The target is the transcriptional regulator MntR from a Rhodospirillaceae bacterium.

Target sequence: MTDSDSVKSKLGPPPEGTGAISAHMTPDRQASHFKRARQAREIEIVEDYVELVADLIDEQGEARAVDIAKRLGVTGATVNKMISRLKQMGLVNAEPYRSIFLTKEGRTVAEASRARHHVVVAFLRAVGVDEATAWADAEGMEHRCSPETLEAFSEFVKKQKM

Starting nanobody, numbered sequentially: QVQLVESGGGLVQPGGSLRLSCAASGFTSPIFVMGWYRQAPGKQRELVARFGRYGITDYADSVKGRFTISGDNAKNTVYLQMNSLKPEDTAVYYCNALSFDFDSDFDAYDYWGQGTQVTVSS

Modelled complex:
């Protein structure tokens, strides 16, 4: 038996009104959903850079643009543009060819991102997702989850440990 | 289409107060910074105040303690409370929004409103 057969039987029948657009997804609601999804991905990119800066500082004592470029597989020019944007947002302090530092706000963003990541990973592991898959999937999920959803995940994990 | 709509400008006596607001619409990407710049006749446009998505605020030295910027990220709206106004505050005030073009490798684009006149005069 493959996972596809198990998924079908466990998900139950689709909601009524399952034409090209589901009954609860009007054109206006669908457009709003896609806009929200795009914005979430763009915010995720910003916050992932900030978290990586924090990781580099915590792991090796400093963060430099060259290290970020290596970790993300992008050019140094791309990293330098984003670092400039993070500076404009007040999340980092940076000088050319020098270490990158987090502001208080930048550290807060990084820590919140880490916390959301861990909550989602713990939930996915609790429902049977292996660790590598859970980390990969959590990366895409955490910025889409409301505070309410993340709290529900956290409470679920606590109940499972009891 | 991107649009920045300012309101709240006008004529006020020295020592008076005004509240500017700016609402942004038509953006498909997040707005990370909004703020106010001003330009008096014969002078360069200068920063007045900025409000960042992540809570940072920044003020020109000449307005600290008199002006307060605030915002509502969910509504893409920024407000400037201007108290203890002086004749030197007379200028056209421009709303600004900073957004990124994620398709062009994070190029930043500033968007500007049409400006609102603030005049501080007896």
């Amino acid at each position: 038996m493959t996972d596809s057969d198990s998924v079908k039987s466990k998900l139950g029948p689709p909601p009524e009104g399952t034409g090209a657009i589901s009954a609860h997804m009007t054109p206006d609601r669908q457009a709003s959903h896609f806009k929200r999804a795009r914005q979430a991905r763009e915010i995720e990119i910003v916050e992932d850079y900030v978290e990586l800066v924090a990781d580099l500082i915590d792991e090796q004592g400093e963060a430099r643009a060259v290290d970020i470029a290596k970790r993300l597989g992008v050019t140094g020019a791309t990293v330098n543009k984003m670092i400039s944007r993070l500076k404009q947002m007040g999340l980092v302090n940076a000088e050319p060819y020098r270490s990158i530092f987090l502001t208080k706000e930048g550290r807060t963003v990084a820590e919140a991102s880490r916390a959301r990541h861990h909550v989602v990973v713990a939930f996915l592991r609790a429902v049977g997702v292996d660790e590598a898959t859970a980390w990969a999937d959590a990366e895409g999920m955490e910025h889409r989850c409301s505070p309410e959803t993340l709290e529900a995940f956290s409470e679920f994990v606590k109940k499972q440990k009891m | 289409q991107v649009q920045l709509v300012e309101s709240g400008g006008g004529l006020v006596q020295p020592g008076g107060s005004l509240r500017l607001s700016c609402a942004a619409s038509g953006f498909t990407s997040p707005i990370f910074v909004m703020g106010w710049y001003r330009q008096a006749p014969g002078k360069q446009r200068e920063l007045v105040a900025r409000f960042g998505r992540y809570g940072i605020t920044d003020y020109a030295d000449s307005v600290k303690g008199r002006f307060t910027i605030s915002g509502d990220n969910a509504k893409n709206t920024v407000y400037l409370q201007m108290n203890s106004l002086k004749p030197e505050d007379t200028a056209v005030y421009y709303c600004n929004a900073l957004s990124f073009d994620f398709d062009s490798d994070f190029d930043a684009y500033d968007y500007w409103g049409q400006g609102t006149q603030v005049t501080v005069s007896s």

All structures and binding effects here are computed predictions, not measurements.

Q: Are the binder's CDR3 mutations Asp105→Trp, Asp107→Gln and Ala108→Glu predicted to improve binding, or are they a liability?

A: A liability. Position 105 loses its hydrogen bond to target Thr78, resting instead against Ala77 and Lys81, and neutral Gln107 gives up the salt bridge to Lys81. Glu108 gains a salt bridge to target Arg85 and a hydrogen bond to Gln88, apparently without compensating. The starting design remains the baseline.

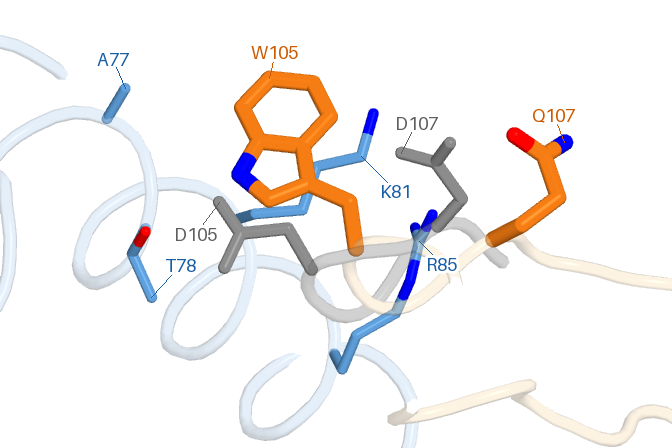
Asp105→Trp and Asp107→Gln near target Thr78, Lys81 and Arg85, with old side chains gray, new ones orange and target residues blue. Here and below, any dashes link polar atoms that lie close in one sampled model; some don't hold up in repeat predictions, and the text doesn't count them.

Q: How do Thr28→Arg, Val33→Pro and Phe100→Tyr affect the modelled bound state?

A: It is greatly destabilised, and they are discarded. Binder Phe100 lay against target Arg85 and Met89, while the two CDR1 residues only grazed the surface. The variant cannot be placed reliably, so contacts offer no explanation, though proline might distort the strand following CDR1.

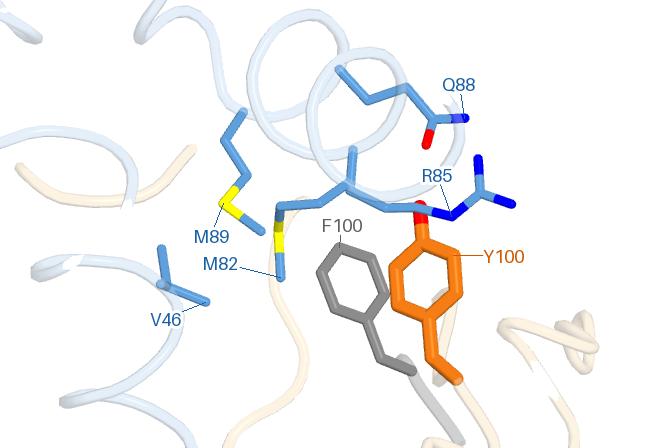
Phe100→Tyr, laid onto the earlier pose, near target Arg85, Gln88 and Met89.

Q: Is predicted binding gained or reduced with Phe32→Val, Leu98→Gln and Asp105→Leu?

A: Sharply reduced, so the baseline stands. Binder Phe32 covered target Val46 and Met89, Leu98 touched Gln88, and Asp105 hydrogen-bonded to Thr78. The replacements offer less nonpolar surface at 32 and 98 and no polar group at 105, but without a trustworthy pose the cause is uncertain.

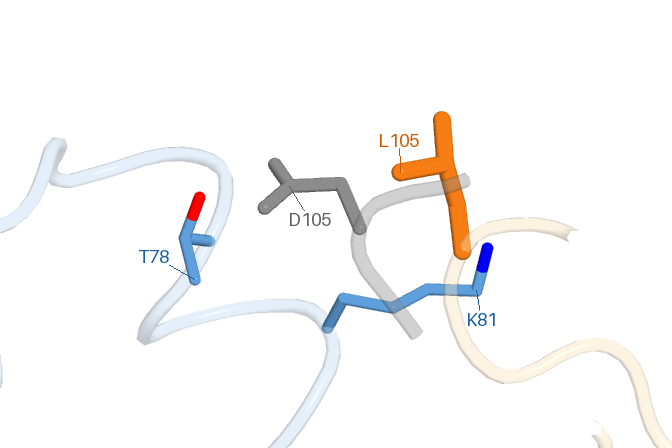
Asp105→Leu beside target Thr78 and Lys81.

Q: How does predicted binding shift, if at all, with Phe100→Tyr, Phe102→Val and Ser104→Arg in CDR3?

A: Downward, and they are dropped. Tyr100 hydrogen-bonds to the backbone of target Glu42 but leaves Arg85. The smaller Val102 keeps target Glu42 and Ile45 but no longer reaches Val46, and Arg104 finds no lasting partner. The new hydrogen bond seems insufficient to offset the other changes.

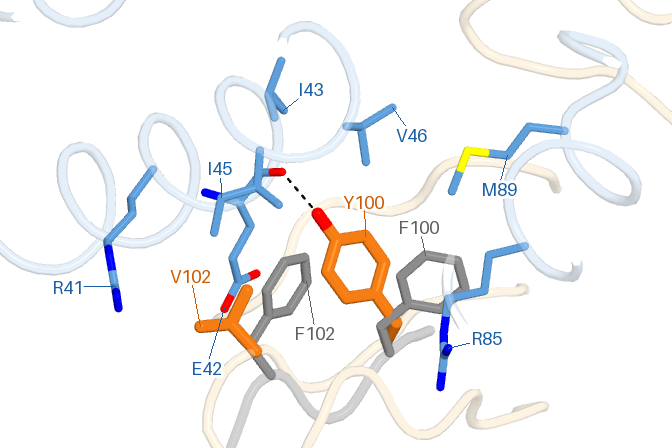
Phe100→Tyr and Phe102→Val near target Glu42, Ile45, Val46 and Met89.

Q: Should Thr28→Ser, Pro30→Ile and Phe102→Leu be expected to help binding or hinder it?

A: To help, and this variant becomes the baseline. In CDR1, the backbones of Ser28 and Ile30 now hydrogen-bond to target Gln39 and Glu42, respectively. Replacing proline frees a backbone NH, which plausibly suits the Glu42 carboxylate. Leu102 stays against target Glu42 and trades Ile45 and Val46 for Met82. No mutation can be credited alone.

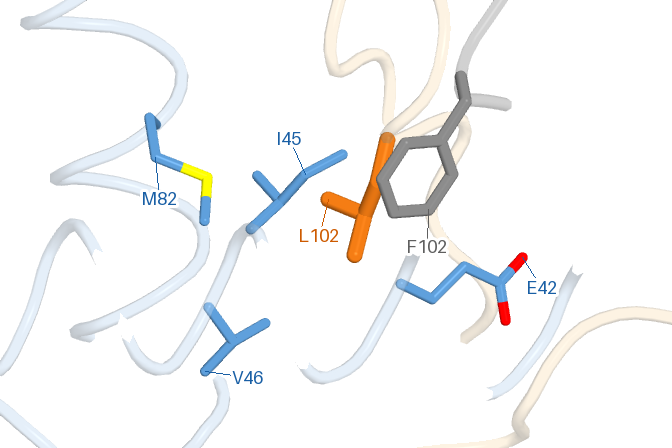
Phe102→Leu near target Glu42, Ile45, Val46 and Met82, with the old binder laid onto the new pose.

Q: How would you characterise the computed impact of Ser29→Arg, Val33→Thr and Tyr109→Gln on the bound state?

A: It is strongly destabilised, and the baseline holds. Arg29 loses serine's hydrogen bond to target Glu42 and brings positive charge close to Arg38, which probably repels it. Gln109 abandons the tyrosine's contacts with target Lys8 and Lys10, while Thr33 remains marginal.

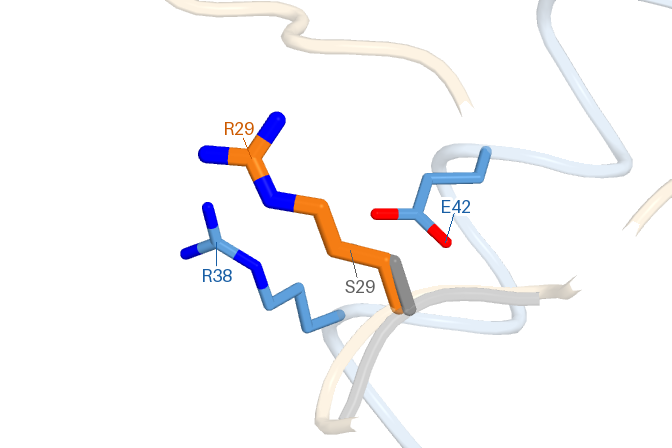
Ser29→Arg beside target Arg38 and Glu42.

Q: Do Phe27→Asp, Phe100→Trp and Leu102→Ile raise or lower predicted binding?

A: They lower it greatly and are set aside. Position 27 stays peripheral. Trp100 keeps target Arg85 and Met89 but loses Gln88, and Ile102 moves from Met82 toward Arg41 and Ile45. A larger ring and a β-branched side chain may fit poorly here, but these modest changes do not explain so large a drop.

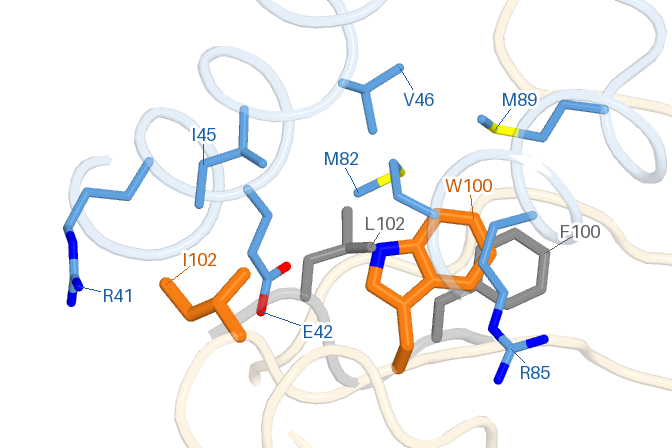
Phe100→Trp and Leu102→Ile near target Glu42, Ile45, Met82, Arg85 and Met89.

Q: Which way, if any, does modelled binding move with Ser29→Ile, Asp107→Gln and Tyr109→Glu?

A: Far downward, leaving the baseline in place. No dependable pose emerges, so any reason is tentative. Isoleucine's side chain cannot replace serine's hydrogen bond to target Glu42, glutamine cannot keep aspartate's salt bridges to Lys8 and Lys81, and the ring that touched Lys8 and Lys10 is gone.

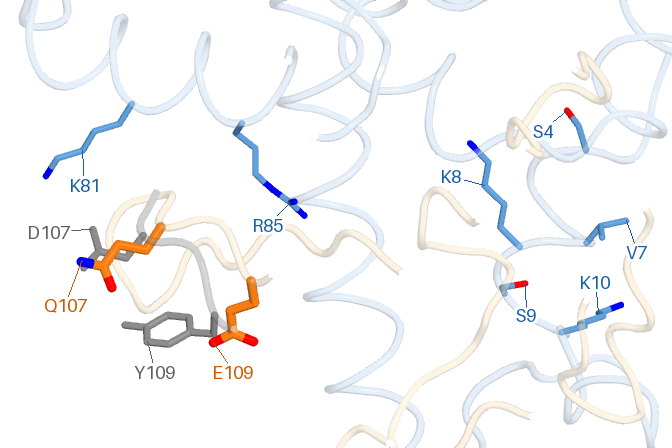
Asp107→Gln and Tyr109→Glu near target Lys8, Lys10 and Lys81.

Q: Are Tyr54→Glu, Phe106→Leu and Ala108→Met a predicted improvement or a liability?

A: Neither; they are about neutral and are not kept. The pose shifts, and CDR2's Glu54 loses the tyrosine's hold on target Val46, Leu91 and Val109. Leu106 moves from target Thr78, Lys81 and Met82 to Ile45, while Met108 spreads across Met82, Arg85 and Met89. Its flexible, nonpolar chain may make up for the lost rings.

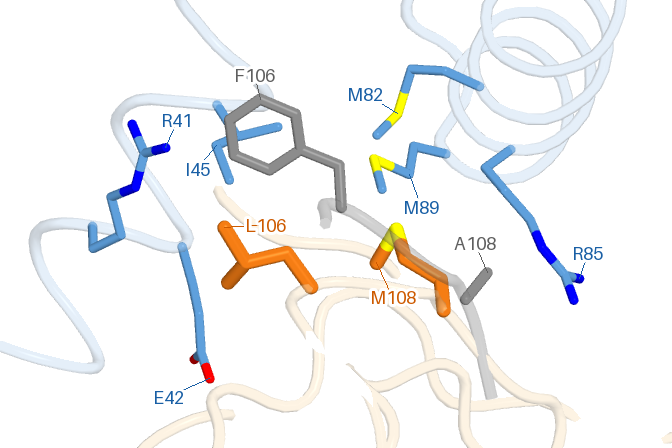
Phe106→Leu and Ala108→Met near target Ile45, Met82, Arg85 and Met89, with the old binder laid onto the new pose.

Q: What do Ser28→Gly, Asp101→Tyr and Tyr109→Asp do to the predicted bound state?

A: They destabilise it and are dropped. Gly28 loses the backbone hydrogen bond to target Gln39, Tyr101 forfeits the salt bridge to Lys10, and Asp109 lets go of Lys8 and Lys10. None finds a firm substitute, which probably explains the decline.

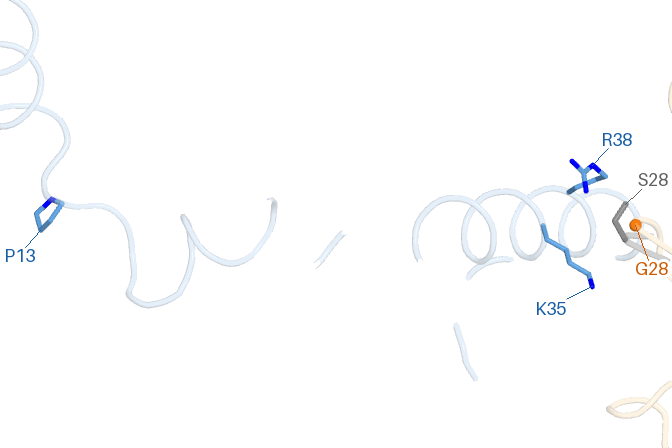
Ser28→Gly near target Lys35 and Arg38.

Q: Is computed binding gained or reduced with Ile30→Tyr, Arg53→Phe and Phe100→Asn?

A: Reduced, so the baseline stays. Tyr30 preserves isoleucine's contacts, Phe53 extends from target Ile43 onto Val46, Glu47 and Val109, and Asn100 retains only Arg85. The pose shifts, and binder Tyr54 leaves target Val46 and Leu91, so the new ring may displace useful packing rather than add to it.

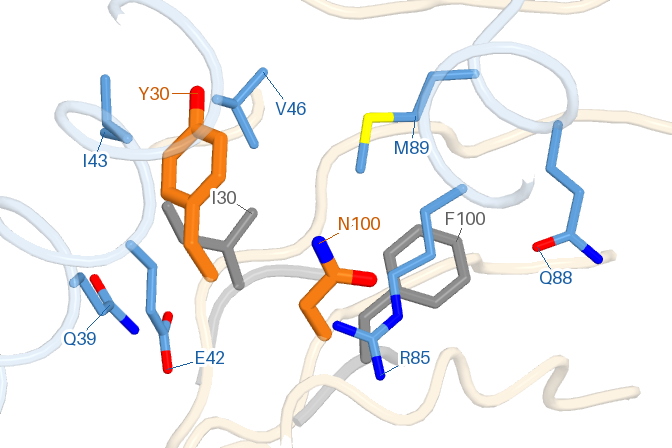
Ile30→Tyr and Phe100→Asn near target Gln39, Glu42, Ile43 and Arg85.

Q: How does expected binding shift with Leu98→Arg, Phe100→Gln and Leu102→Thr?

A: It hardly shifts, and the baseline is retained. In an altered pose, Arg98 hydrogen-bonds to target Gln88 and Gln100 to Arg85. Position 100 loses target Gln88 and Met89, and Thr102 leaves Glu42 and Met82 for Arg38. Polar gains seem to balance lost packing, suggesting that position 100 need not be aromatic.

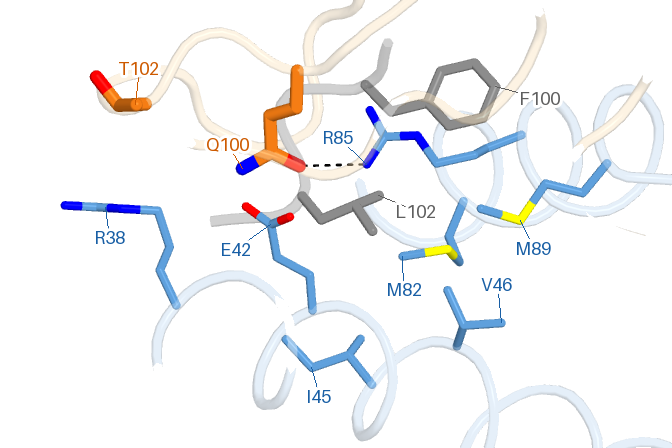
Phe100→Gln and Leu102→Thr near target Arg38, Glu42, Met82 and Arg85.

Q: Do Ser29→Asn, Ile56→Ser and Asp103→Glu improve predicted binding, or are they a liability?

A: They improve it, giving a new baseline. Asn29 keeps the hydrogen bond to target Glu42 and also nestles against it. CDR2's Ser56 still touches target Gly90 and Glu105 and adds a hydrogen bond to the Met89 backbone. The longer Glu103 keeps the salt bridge to target Arg41 and now lies along it. Extending existing interactions plausibly accounts for the joint gain.

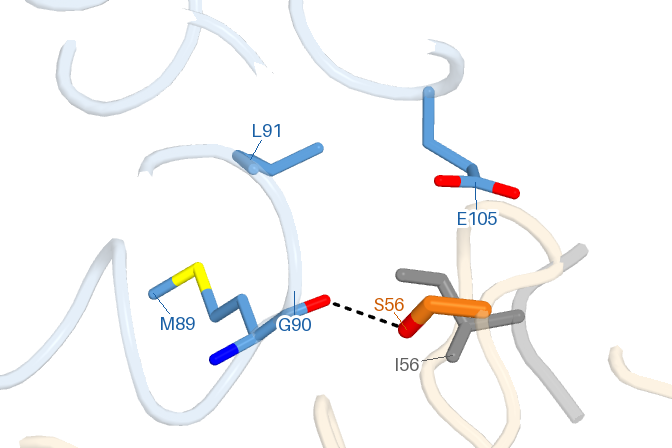
Ile56→Ser beside target Met89, Gly90 and Glu105.

Q: How does the modelled bound state respond to Val33→Gln, Gly52→Leu and Phe100→Gly?

A: It is stabilised, and this variant becomes the baseline. Where valine and glycine hardly reached the target, Gln33 hydrogen-bonds to the Gln88 backbone and Leu52 covers Met89 and Gly90. Gly100 gives up target Arg85, Gln88 and Met89, while binder Phe32 moves from Val46 to Arg85. Removing one ring may make room for its neighbours, although that effect is not isolated.

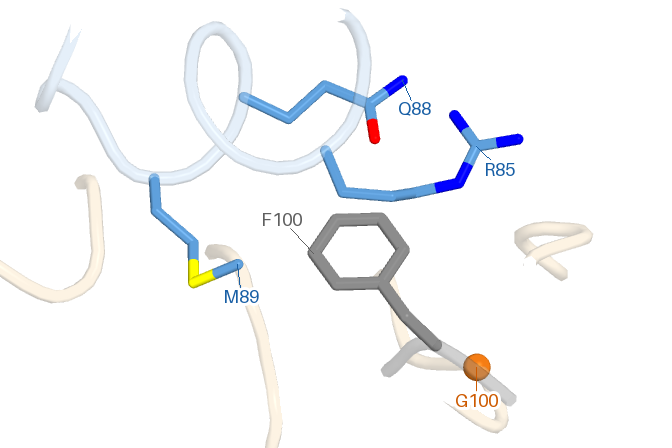
Phe100→Gly near target Arg85, Gln88 and Met89.

Q: Is predicted binding gained or reduced with Phe27→Trp, Ser28→Pro and Arg53→Tyr?

A: Reduced, and they are discarded. Trp27 keeps a backbone hydrogen bond to target Gln39, Pro28 stays peripheral, and Tyr53 adds Ile43 to its Met89 contact. Binder Leu52 loses target Gly90, but the contacts do not clearly explain the decline.

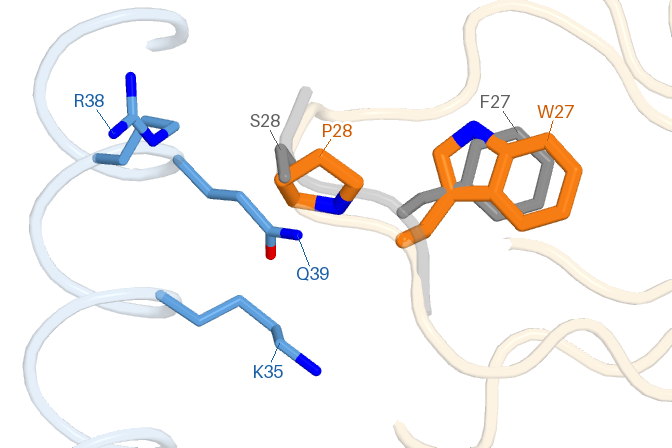
Ser28→Pro and Phe27→Trp near target Lys35, Arg38 and Gln39.

The best design, predicted to bind far better than the start and with a confidently modelled interface, carries Thr28→Ser, Ser29→Asn, Pro30→Ile, Val33→Gln, Gly52→Leu, Ile56→Ser, Phe100→Gly, Leu102 in place of Phe102, and Asp103→Glu.

Final sequence: QVQLVESGGGLVQPGGSLRLSCAASGFSNIIFQMGWYRQAPGKQRELVARFLRYGSTDYADSVKGRFTISGDNAKNTVYLQMNSLKPEDTAVYYCNALSGDLESDFDAYDYWGQGTQVTVSS

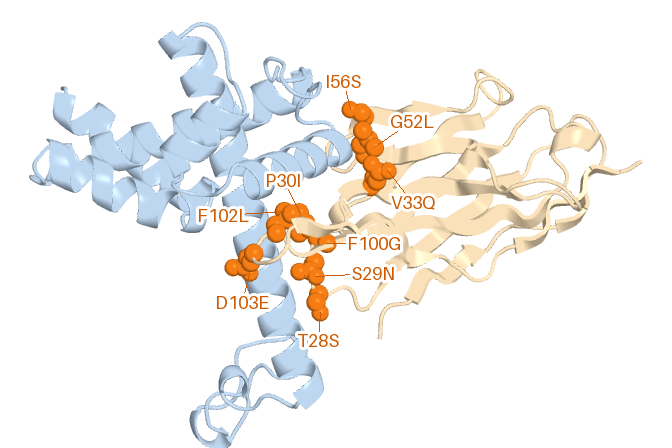
The final complex, with the target pale blue, the binder pale orange and side chains that differ from the start as orange spheres.

Along the target's helix bearing Gln39, Glu42 and Ile43, the predictions favor a compact hydrogen-bonding residue at binder position 29 and a nonpolar one with a free backbone NH at 30. Around target Met89, they favor Phe32, Leu52 and Tyr54 for packing, with Gln33 bonding to the neighbouring backbone. In CDR3, they favor glycine at 100, Leu102 and Phe106 against target Met82, and acids at 103 and 107 for target Arg41 and Lys81.

Because mutations came in groups, the cautions are provisional. The predictions disfavor arginine or isoleucine at binder position 29, aromatic rings at 53, tyrosine or tryptophan at 100, bulky nonpolar residues at 105, removing the charge at 107, and replacing Tyr109.